# Tuning a nanobody against a DUF4188 domain-containing protein

The surface covered by this nanobody, on a bacterial DUF4188 domain-containing protein, took in a helix and the loop after it, nearby strands, and a second short helix. It mixed nonpolar side chains with charged ones.

Target sequence: MVIPMPPIDPRRMSARIEGDFVVFLIGLRINAWHKPQKWFPALMAMPRMLQELAARPVEETGFLGHNGLNRHCIVQYWRSFDHLESYARAPDRSHFPAWTAFNARMKDSRGDVGIWHETYLVRAGDFEAIYSGMPPYGLGRVAERVPATGSRNAARGRLRTTAPTRD

Starting nanobody: EVQLVESGGGLVQPGGSLRLSCAASGRDFSNLNMGWFRQAPGKGRELVASIRAIFGGAYYPDSVEGRFTISRDNAKRMVYLQMNSLRAEDTAVYYCAAWPAYKTSDEAEYWGQGTQVTVSS

Modelled complex:
Amino acid sequence: MVIPMPPIDPRRMSARIEGDFVVFLIGLRINAWHKPQKWFPALMAMPRMLQELAARPVEETGFLGHNGLNRHCIVQYWRSFDHLESYARAPDRSHFPAWTAFNARMKDSRGDVGIWHETYLVRAGDFEAIYSGMPPYGLGRVAERVPATGSRNAARGRLRTTAPTRD
Amino acid sequence: EVQLVESGGGLVQPGGSLRLSCAASGRDFSNLNMGWFRQAPGKGRELVASIRAIFGGAYYPDSVEGRFTISRDNAKRMVYLQMNSLRAEDTAVYYCAAWPAYKTSDEAEYWGQGTQVTVSS
Repeated sequence: MVIPMPPIDPRRMSARIEGDFVVFLIGLRINAWHKPQKWFPALMAMPRMLQELAARPVEETGFLGHNGLNRHCIVQYWRSFDHLESYARAPDRSHFPAWTAFNARMKDSRGDVGIWHETYLVRAGDFEAIYSGMPPYGLGRVAERVPATGSRNAARGRLRTTAPTRD
Repeated sequence: EVQLVESGGGLVQPGGSLRLSCAASGRDFSNLNMGWFRQAPGKGRELVASIRAIFGGAYYPDSVEGRFTISRDNAKRMVYLQMNSLRAEDTAVYYCAAWPAYKTSDEAEYWGQGTQVTVSS
């Protein structure tokens, strides 16, 4: 079955999300291309881990969503750092077999596959987003999408807009 | 701003099946989680199915797991609840509900008026 492309919104759209959240960036670097037995399983694990998270309700994981699959950098959105940390330490690994396998593999890579991540704590309103001619994307997949009109026309006006319709 | 209208309720015999529908109108349906709640007489309202806006992940409590299936059609702005192997204890008013993708089901913001499901011989 061919998966249809999501429809675009030709308007300039912004994102509105209540409360604090977390942006988590994670990626792989293939250092030893000649050892596919090292990097191919790690690369295949990334979409499976996202699938495991997406299959669970927000109440359980705090995982809000991601911006797509790119081995160099996957952007993830989390409700809080505590949720992200709980997943990373995975006290109940029975529900996340792909994460468990990935974590074990990375411990034994010896530099053949590099991994990096960066975590940013975003206080309510300390972000701005704009989408023009885009389908739902990035933060706009999880946040309320609102037209970038009035005070939301410019980036500074979009900062600190934590409540529905302030203008 | 989002309006939800349920349909498909009715009287059905034990072991039977019923399909509930929920039509959504208003703003952006595609980034709303959707769910079905039920409330039996004298009881609190309980979640029986939810489906995430993103990737369509579905959740069911143990009491209905394997018998109920939630699905959504974003193009038609519809949510469905297929109820199979119905039992007398499934008798309740069923409500369609919605909440933002980043929120949880106990933060449901939009509610339908409810549709009665009665399972009786």

Numbering runs sequentially along each chain, without an antibody scheme. All structures and binding outcomes here were computed, and none was measured.

At the start, the binder's CDR2 lay against the target's A54–H66 region and R141–V142. CDR3 reached the target's I17, E18, V58, E59, L64 and V142, while CDR1 touched its R145. Each mutant was built on, and compared with, the baseline, meaning the best design up to that point.

## G57F and T104F

This mutant's predicted affinity fell sharply. The binder's G57, in CDR2, had only grazed the target's A54 and A55, while T104, in CDR3, had rested on the target's V58 and E59. With two phenylalanines added, no reliable bound arrangement emerged. Crowding was plausible, but neither ring could be singled out.

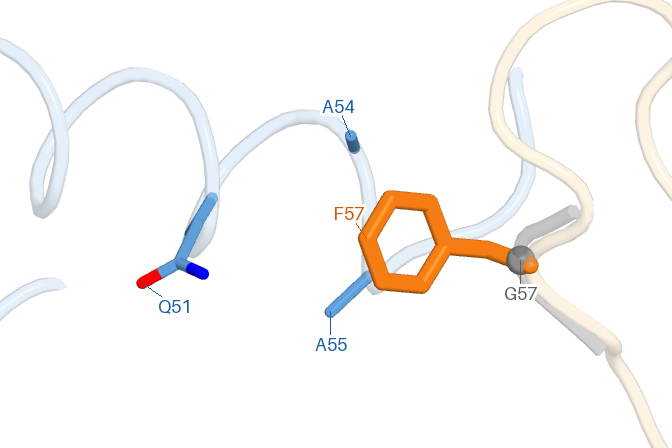
G57F beside target Q51, A54 and A55, with the old side chain in gray, the new one in orange and target residues in blue. Only one of the repeated predictions is pictured each time, with dashes for its possible hydrogen bonds; the text goes by what most predictions agree on, which may be fewer bonds.

## I54L and Y102F

Next came I54L with Y102F, which badly hurt predicted binding. In CDR2, I54 had lain against the target's R141 and V142. In CDR3, Y102 had covered the target's I17, E18 and L64 and hydrogen-bonded to the E18 backbone. The mutations looked conservative, yet one moved a side-chain branch and the other removed a hydroxyl. The complex could not be modelled with confidence, leaving the cause open.

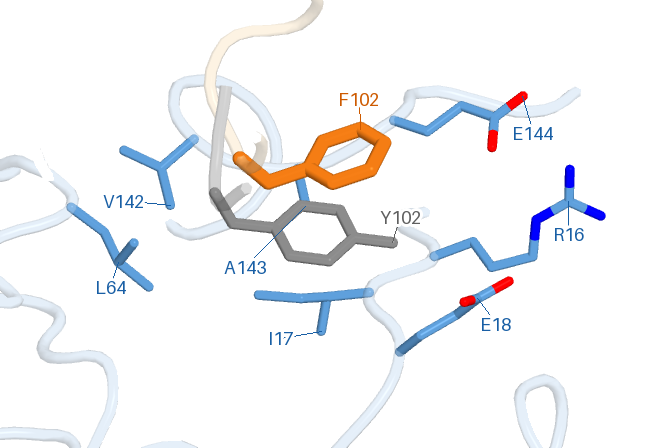
Y102F among target residues including I17, E18 and L64.

## F55L and P100L

In this mutant, predicted recognition of the target improved over the baseline. CDR2's F55 had touched the target's A54, H66 and R141. Leucine kept A54 and H66 and traded R141 for L50 and Q51, suggesting a better fit along the helix. In CDR3, L100 reached the target's E144, where proline had made no lasting contact.

Elsewhere, the binder's R52 and I54 gained contact with the target's A54 and G65, respectively, and Y102 formed a backbone-to-backbone hydrogen bond with target V142. Both mutations were carried forward, with the credit undivided.

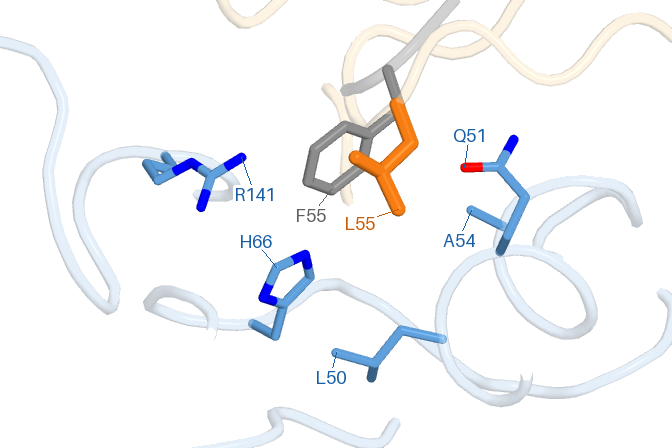
F55L with target L50, Q51, A54, H66 and R141.

## S105T

For predicted binding, S105T was beneficial. This CDR3 serine had hydrogen-bonded to the target's E59 through both backbone and side chain. Threonine preserved that bonding and also packed against E59, probably thanks to its extra methyl group. A salt bridge appeared between binder R27 and target E144 as well. S105T joined the baseline.

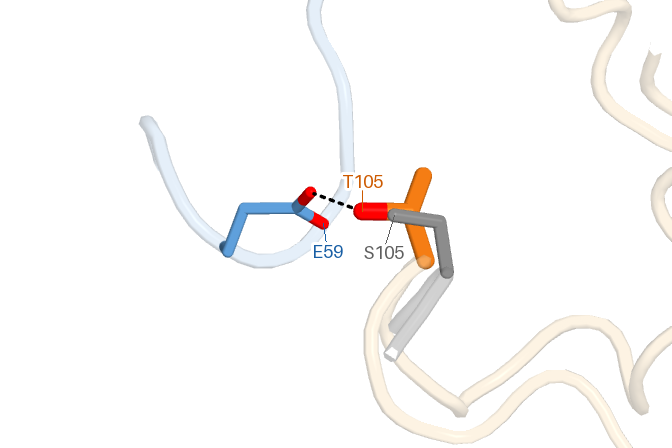
S105T beside target E59.

## Y59E and T104R

This mutant's computed affinity dropped steeply. Glutamate at CDR2 position 59 still touched the target's P57, and arginine at 104 still touched the target's E59, without a salt bridge. Aromatic rings stack well on proline, so glutamate may have been a poor substitute.

The binder's R52 also shifted, gaining contacts with the target's A54, R56 and P57 but losing its hydrogen bond to the L64 backbone. Binder L55 left target H66. Either mutation could have caused this rearrangement.

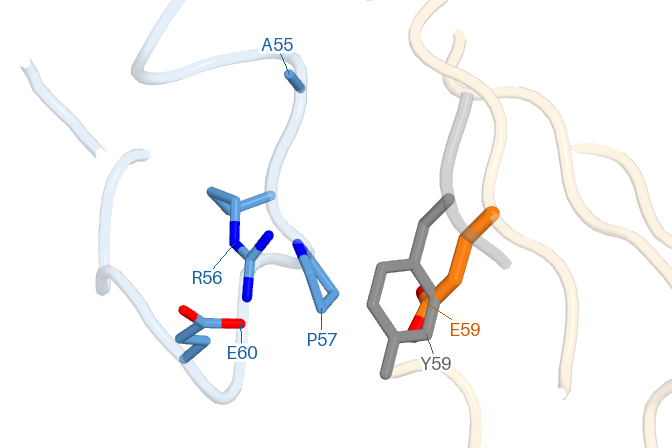
Y59E near target A55, R56, P57 and E60.

## I54D and T104K

Taken together, I54D and T104K left predicted binding about the same. I54 had packed against the target's G65, R141 and V142. Aspartate gave up V142 but formed a salt bridge with R141 and hydrogen bonds to the backbone and side chain of H66. Lysine, like threonine, lay against target E59. Burying a carboxylate costs hydration, which may have offset the new bonds, although the two mutations could also have cancelled out. Neither was kept.

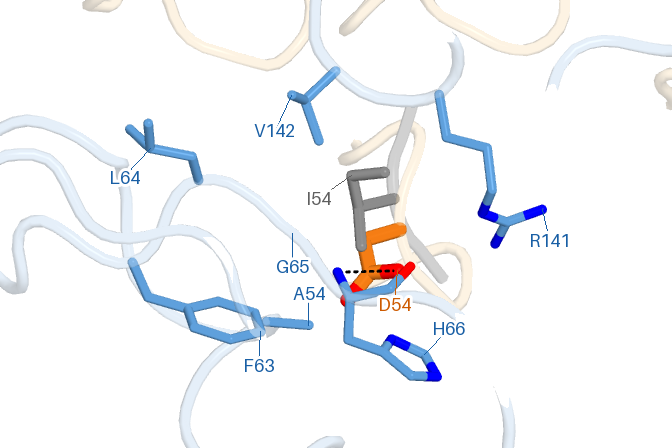
I54D among target residues including G65, H66, R141 and V142.

## G57Y

With G57Y, modelled recognition was far poorer than in the baseline. Where glycine had skimmed the target's helix, tyrosine pressed on Q51 and A54. Binder Y102 gained packing on target E18, but R52 lost the target's A54, and I54 lost its G65 and V142. The ring seemed to displace CDR2, or the loop may have needed glycine's backbone freedom.

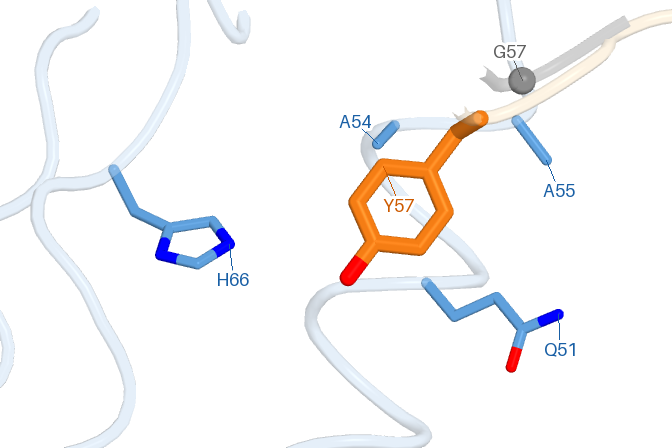
G57Y with target Q51, A54, A55 and H66.

## A101E

For predicted binding, A101E was very harmful. This CDR3 alanine had sat on the target's V142, and glutamate stayed there, putting a charge against a nonpolar side chain. Binder L100 gained target A143, but the R27 salt bridge vanished, R52 left target A54, and I54 left V142. The spot probably suited something small and uncharged.

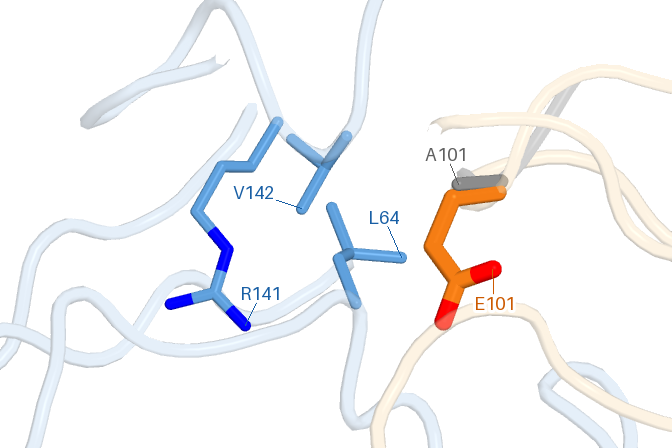
A101E with target L64, R141 and V142.

## R27H

The R27H mutant's predicted affinity was roughly maintained. In CDR1, arginine had formed a salt bridge with the target's E144, whereas histidine made no persistent contact. The bridge evidently contributed little, as is common for ion pairs exposed to water. The baseline kept arginine.

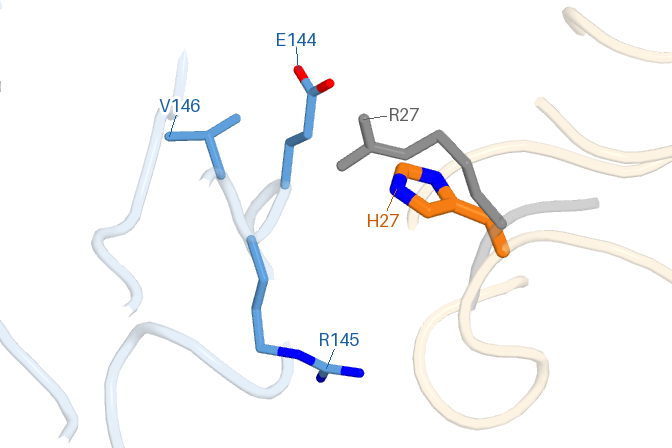
R27H near target E144, R145 and V146.

## G57F

On its own, G57F greatly hurt predicted binding. Phenylalanine lay on the target's Q51, A54 and A55, more contact than glycine had offered. Yet the binder's R52, I54 and L55 lost the target's A54, V142 and L50, respectively. As with tyrosine, a large ring apparently unsettled its neighbours. This mutation might therefore have sufficed to spoil the earlier pairing with T104F.

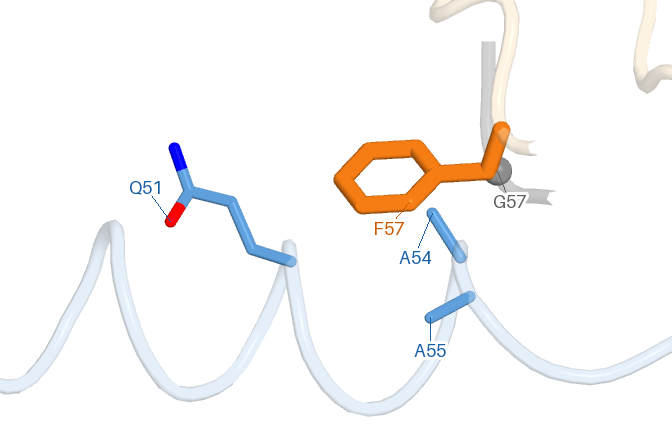
G57F against target Q51, A54 and A55.

## R52I

In the R52I mutant, predicted recognition was much weaker than in the baseline. This CDR2 arginine had touched the target's A54 and hydrogen-bonded to the backbone of its R56, F63 and L64. Isoleucine is shorter and has no side-chain donors, and no dependable binding arrangement was found. Arginine's long reach and guanidinium group most likely anchored the loop.

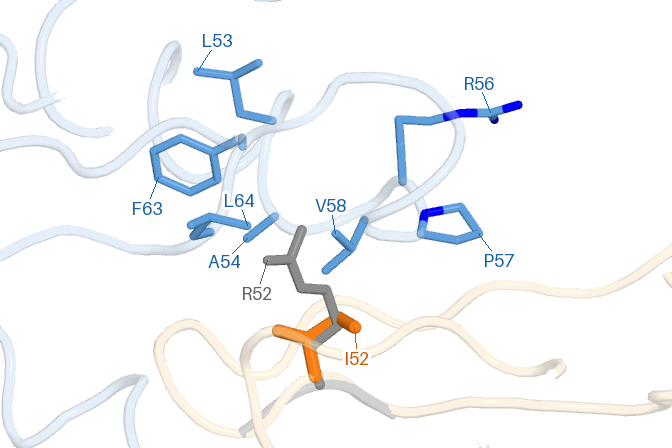
R52I, laid onto the earlier design's pose, near target residues including R56, F63 and L64.

## R27N and L100Y

For computed binding, R27N with L100Y was harmful. Position 27 exchanged its salt bridge to target E144 for a backbone hydrogen bond to R145. Tyrosine at 100 kept leucine's contact with E144 and added A143. Binder R52 and A101 even gained hydrogen bonds to the backbone of target L53 and V142, respectively. These contacts did not explain the decline. The tolerance of R27H cast some suspicion on tyrosine, which was never tested alone.

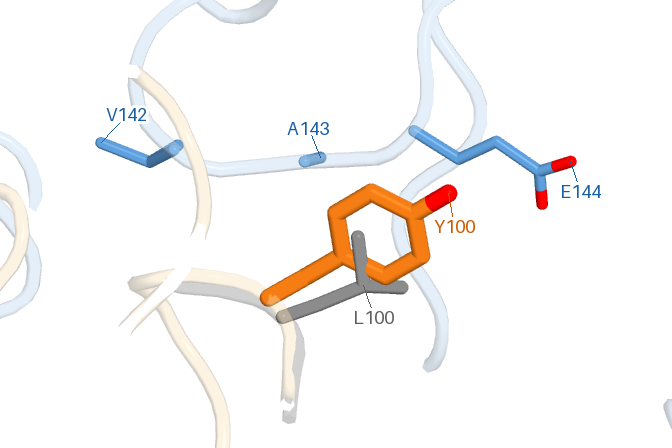
L100Y with target V142, A143 and E144.

## K103Y and T105M

This mutant's expected affinity decreased greatly. CDR3's K103 had by now been only brushing the target's E18 and V58, while T105 had held the target's E59. No trustworthy complex emerged. Methionine lacks the hydroxyl that serine and threonine shared, a plausible cause, but the new tyrosine could also have interfered.

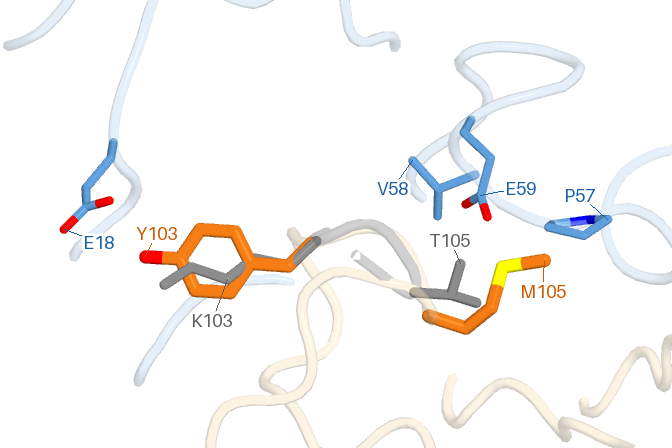
T105M and K103Y, laid onto the earlier design's pose, near target E18, P57, V58 and E59.

## L100D and T104D

The pairing of L100D and T104D severely hurt predicted binding. Leucine had rested on the target's E144 and threonine on its E59, so each aspartate introduced a negative charge beside another. Repulsion was a natural explanation, but the mutant could not be placed reliably on the target, and the two effects were not separated.

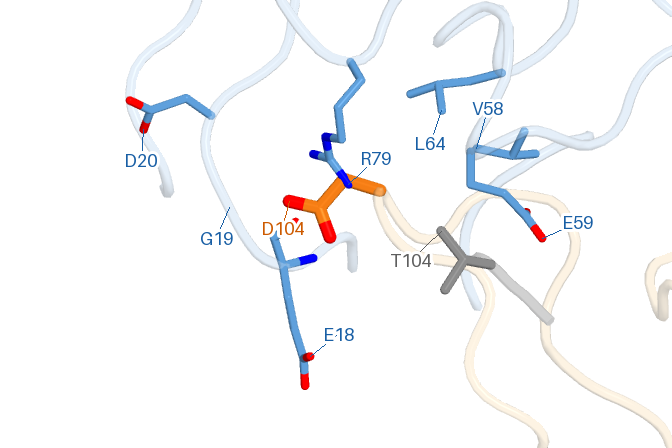
T104D, laid onto the earlier design's pose, near target residues including E18, D20, V58 and E59.

## A53S and G56N

In this mutant, modelled recognition was better than in the baseline. Neither CDR2 position had been in regular contact with the target. Afterwards, S53 just reached the target's R141, and N56 still had no stable partner. So little contact could not explain the gain, though the polar side chains may have steadied the loop. Both mutations were carried forward.

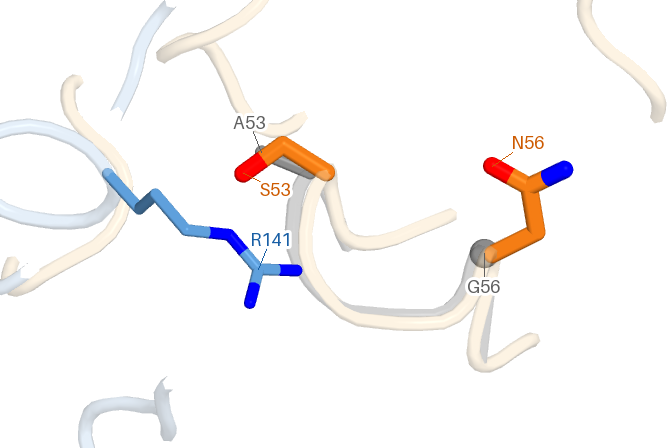
A53S and G56N near target R141.

## R27K and Y102P

For predicted binding, R27K with Y102P was highly damaging. R27 now sat near the like-charged R11 of the target, and lysine made no lasting contact. Y102 had spanned the target's I17, E18, L64, V142 and A143, hydrogen-bonding to the E18 and V142 backbones. Proline, which lacks the ring's reach, the hydroxyl and a backbone NH, retained only I17.

Binder T105 also lost its backbone hydrogen bond to target E59, and binder D106 approached that same acid. Y102P was the likelier cause, though it was not isolated.

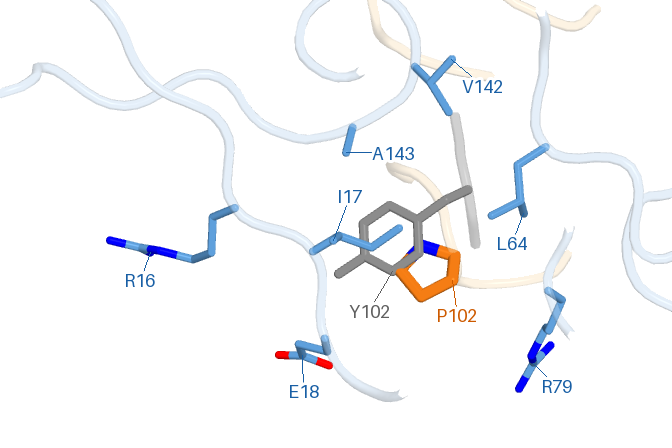
Y102P among target residues including I17, E18, L64, V142 and A143.

## N31S and S53D

This mutant's predicted affinity decreased. CDR1's N31 had hydrogen-bonded to the backbone of target A143, whereas serine touched P136 instead. D53 formed a salt bridge with target R141, but binder I54 lost target V142 and L55 lost H66. The new ion pair apparently did not repay those losses, whichever mutation caused them.

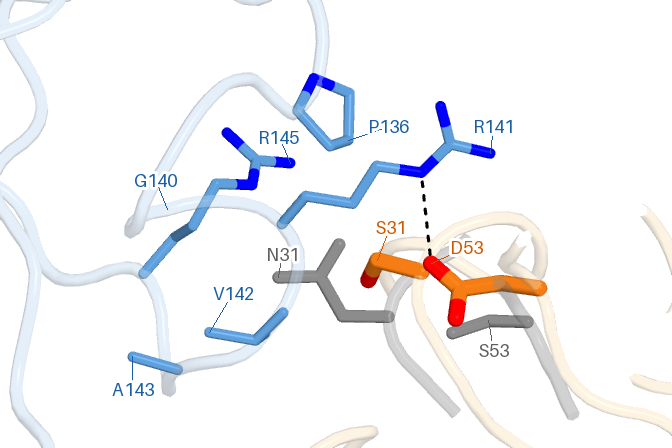
N31S and S53D with target residues including P136, R141, V142 and A143.

## What this target wanted from a binder

The best design carried A53S, F55L, G56N, P100L and S105T. It was predicted to bind far better than the starting nanobody, with a confidently modelled interface.

Final sequence: EVQLVESGGGLVQPGGSLRLSCAASGRDFSNLNMGWFRQAPGKGRELVASIRSILNGAYYPDSVEGRFTISRDNAKRMVYLQMNSLRAEDTAVYYCAAWLAYKTTDEAEYWGQGTQVTVSS

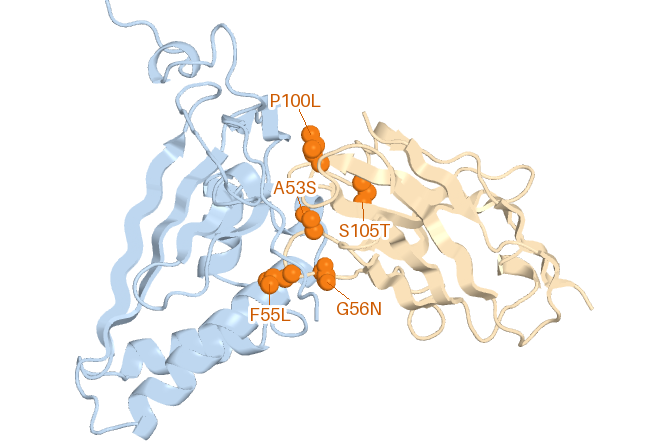
The final complex, with the target in pale blue, the binder in pale orange and side chains that differ from the start as orange spheres.

In CDR2, the predictions favored arginine at 52 to bond with the target's backbone, and glycine at 57 beside the helix. The best design also had aliphatic residues at 54 and 55, covering the target's V142 and L50–A54, tyrosine at 59 on the target's P57, and neutral polar residues at 53 and 56.

In CDR3, they favored a small nonpolar residue at 101 on target V142 and threonine at 105 on target E59. Tyrosine at 102, combining broad packing with hydrogen bonds, and leucine at 100 were supported only by paired mutations. In CDR1, binder N31 and D28 engaged the target's A143 and R145, while position 27 appeared less important.

The predictions argued against aromatic rings at 57, glutamate at 101, loss of arginine at 52, and acids at both 100 and 104. Added contacts, even salt bridges, brought no predicted gain when the existing packing of CDR2 was lost along the way.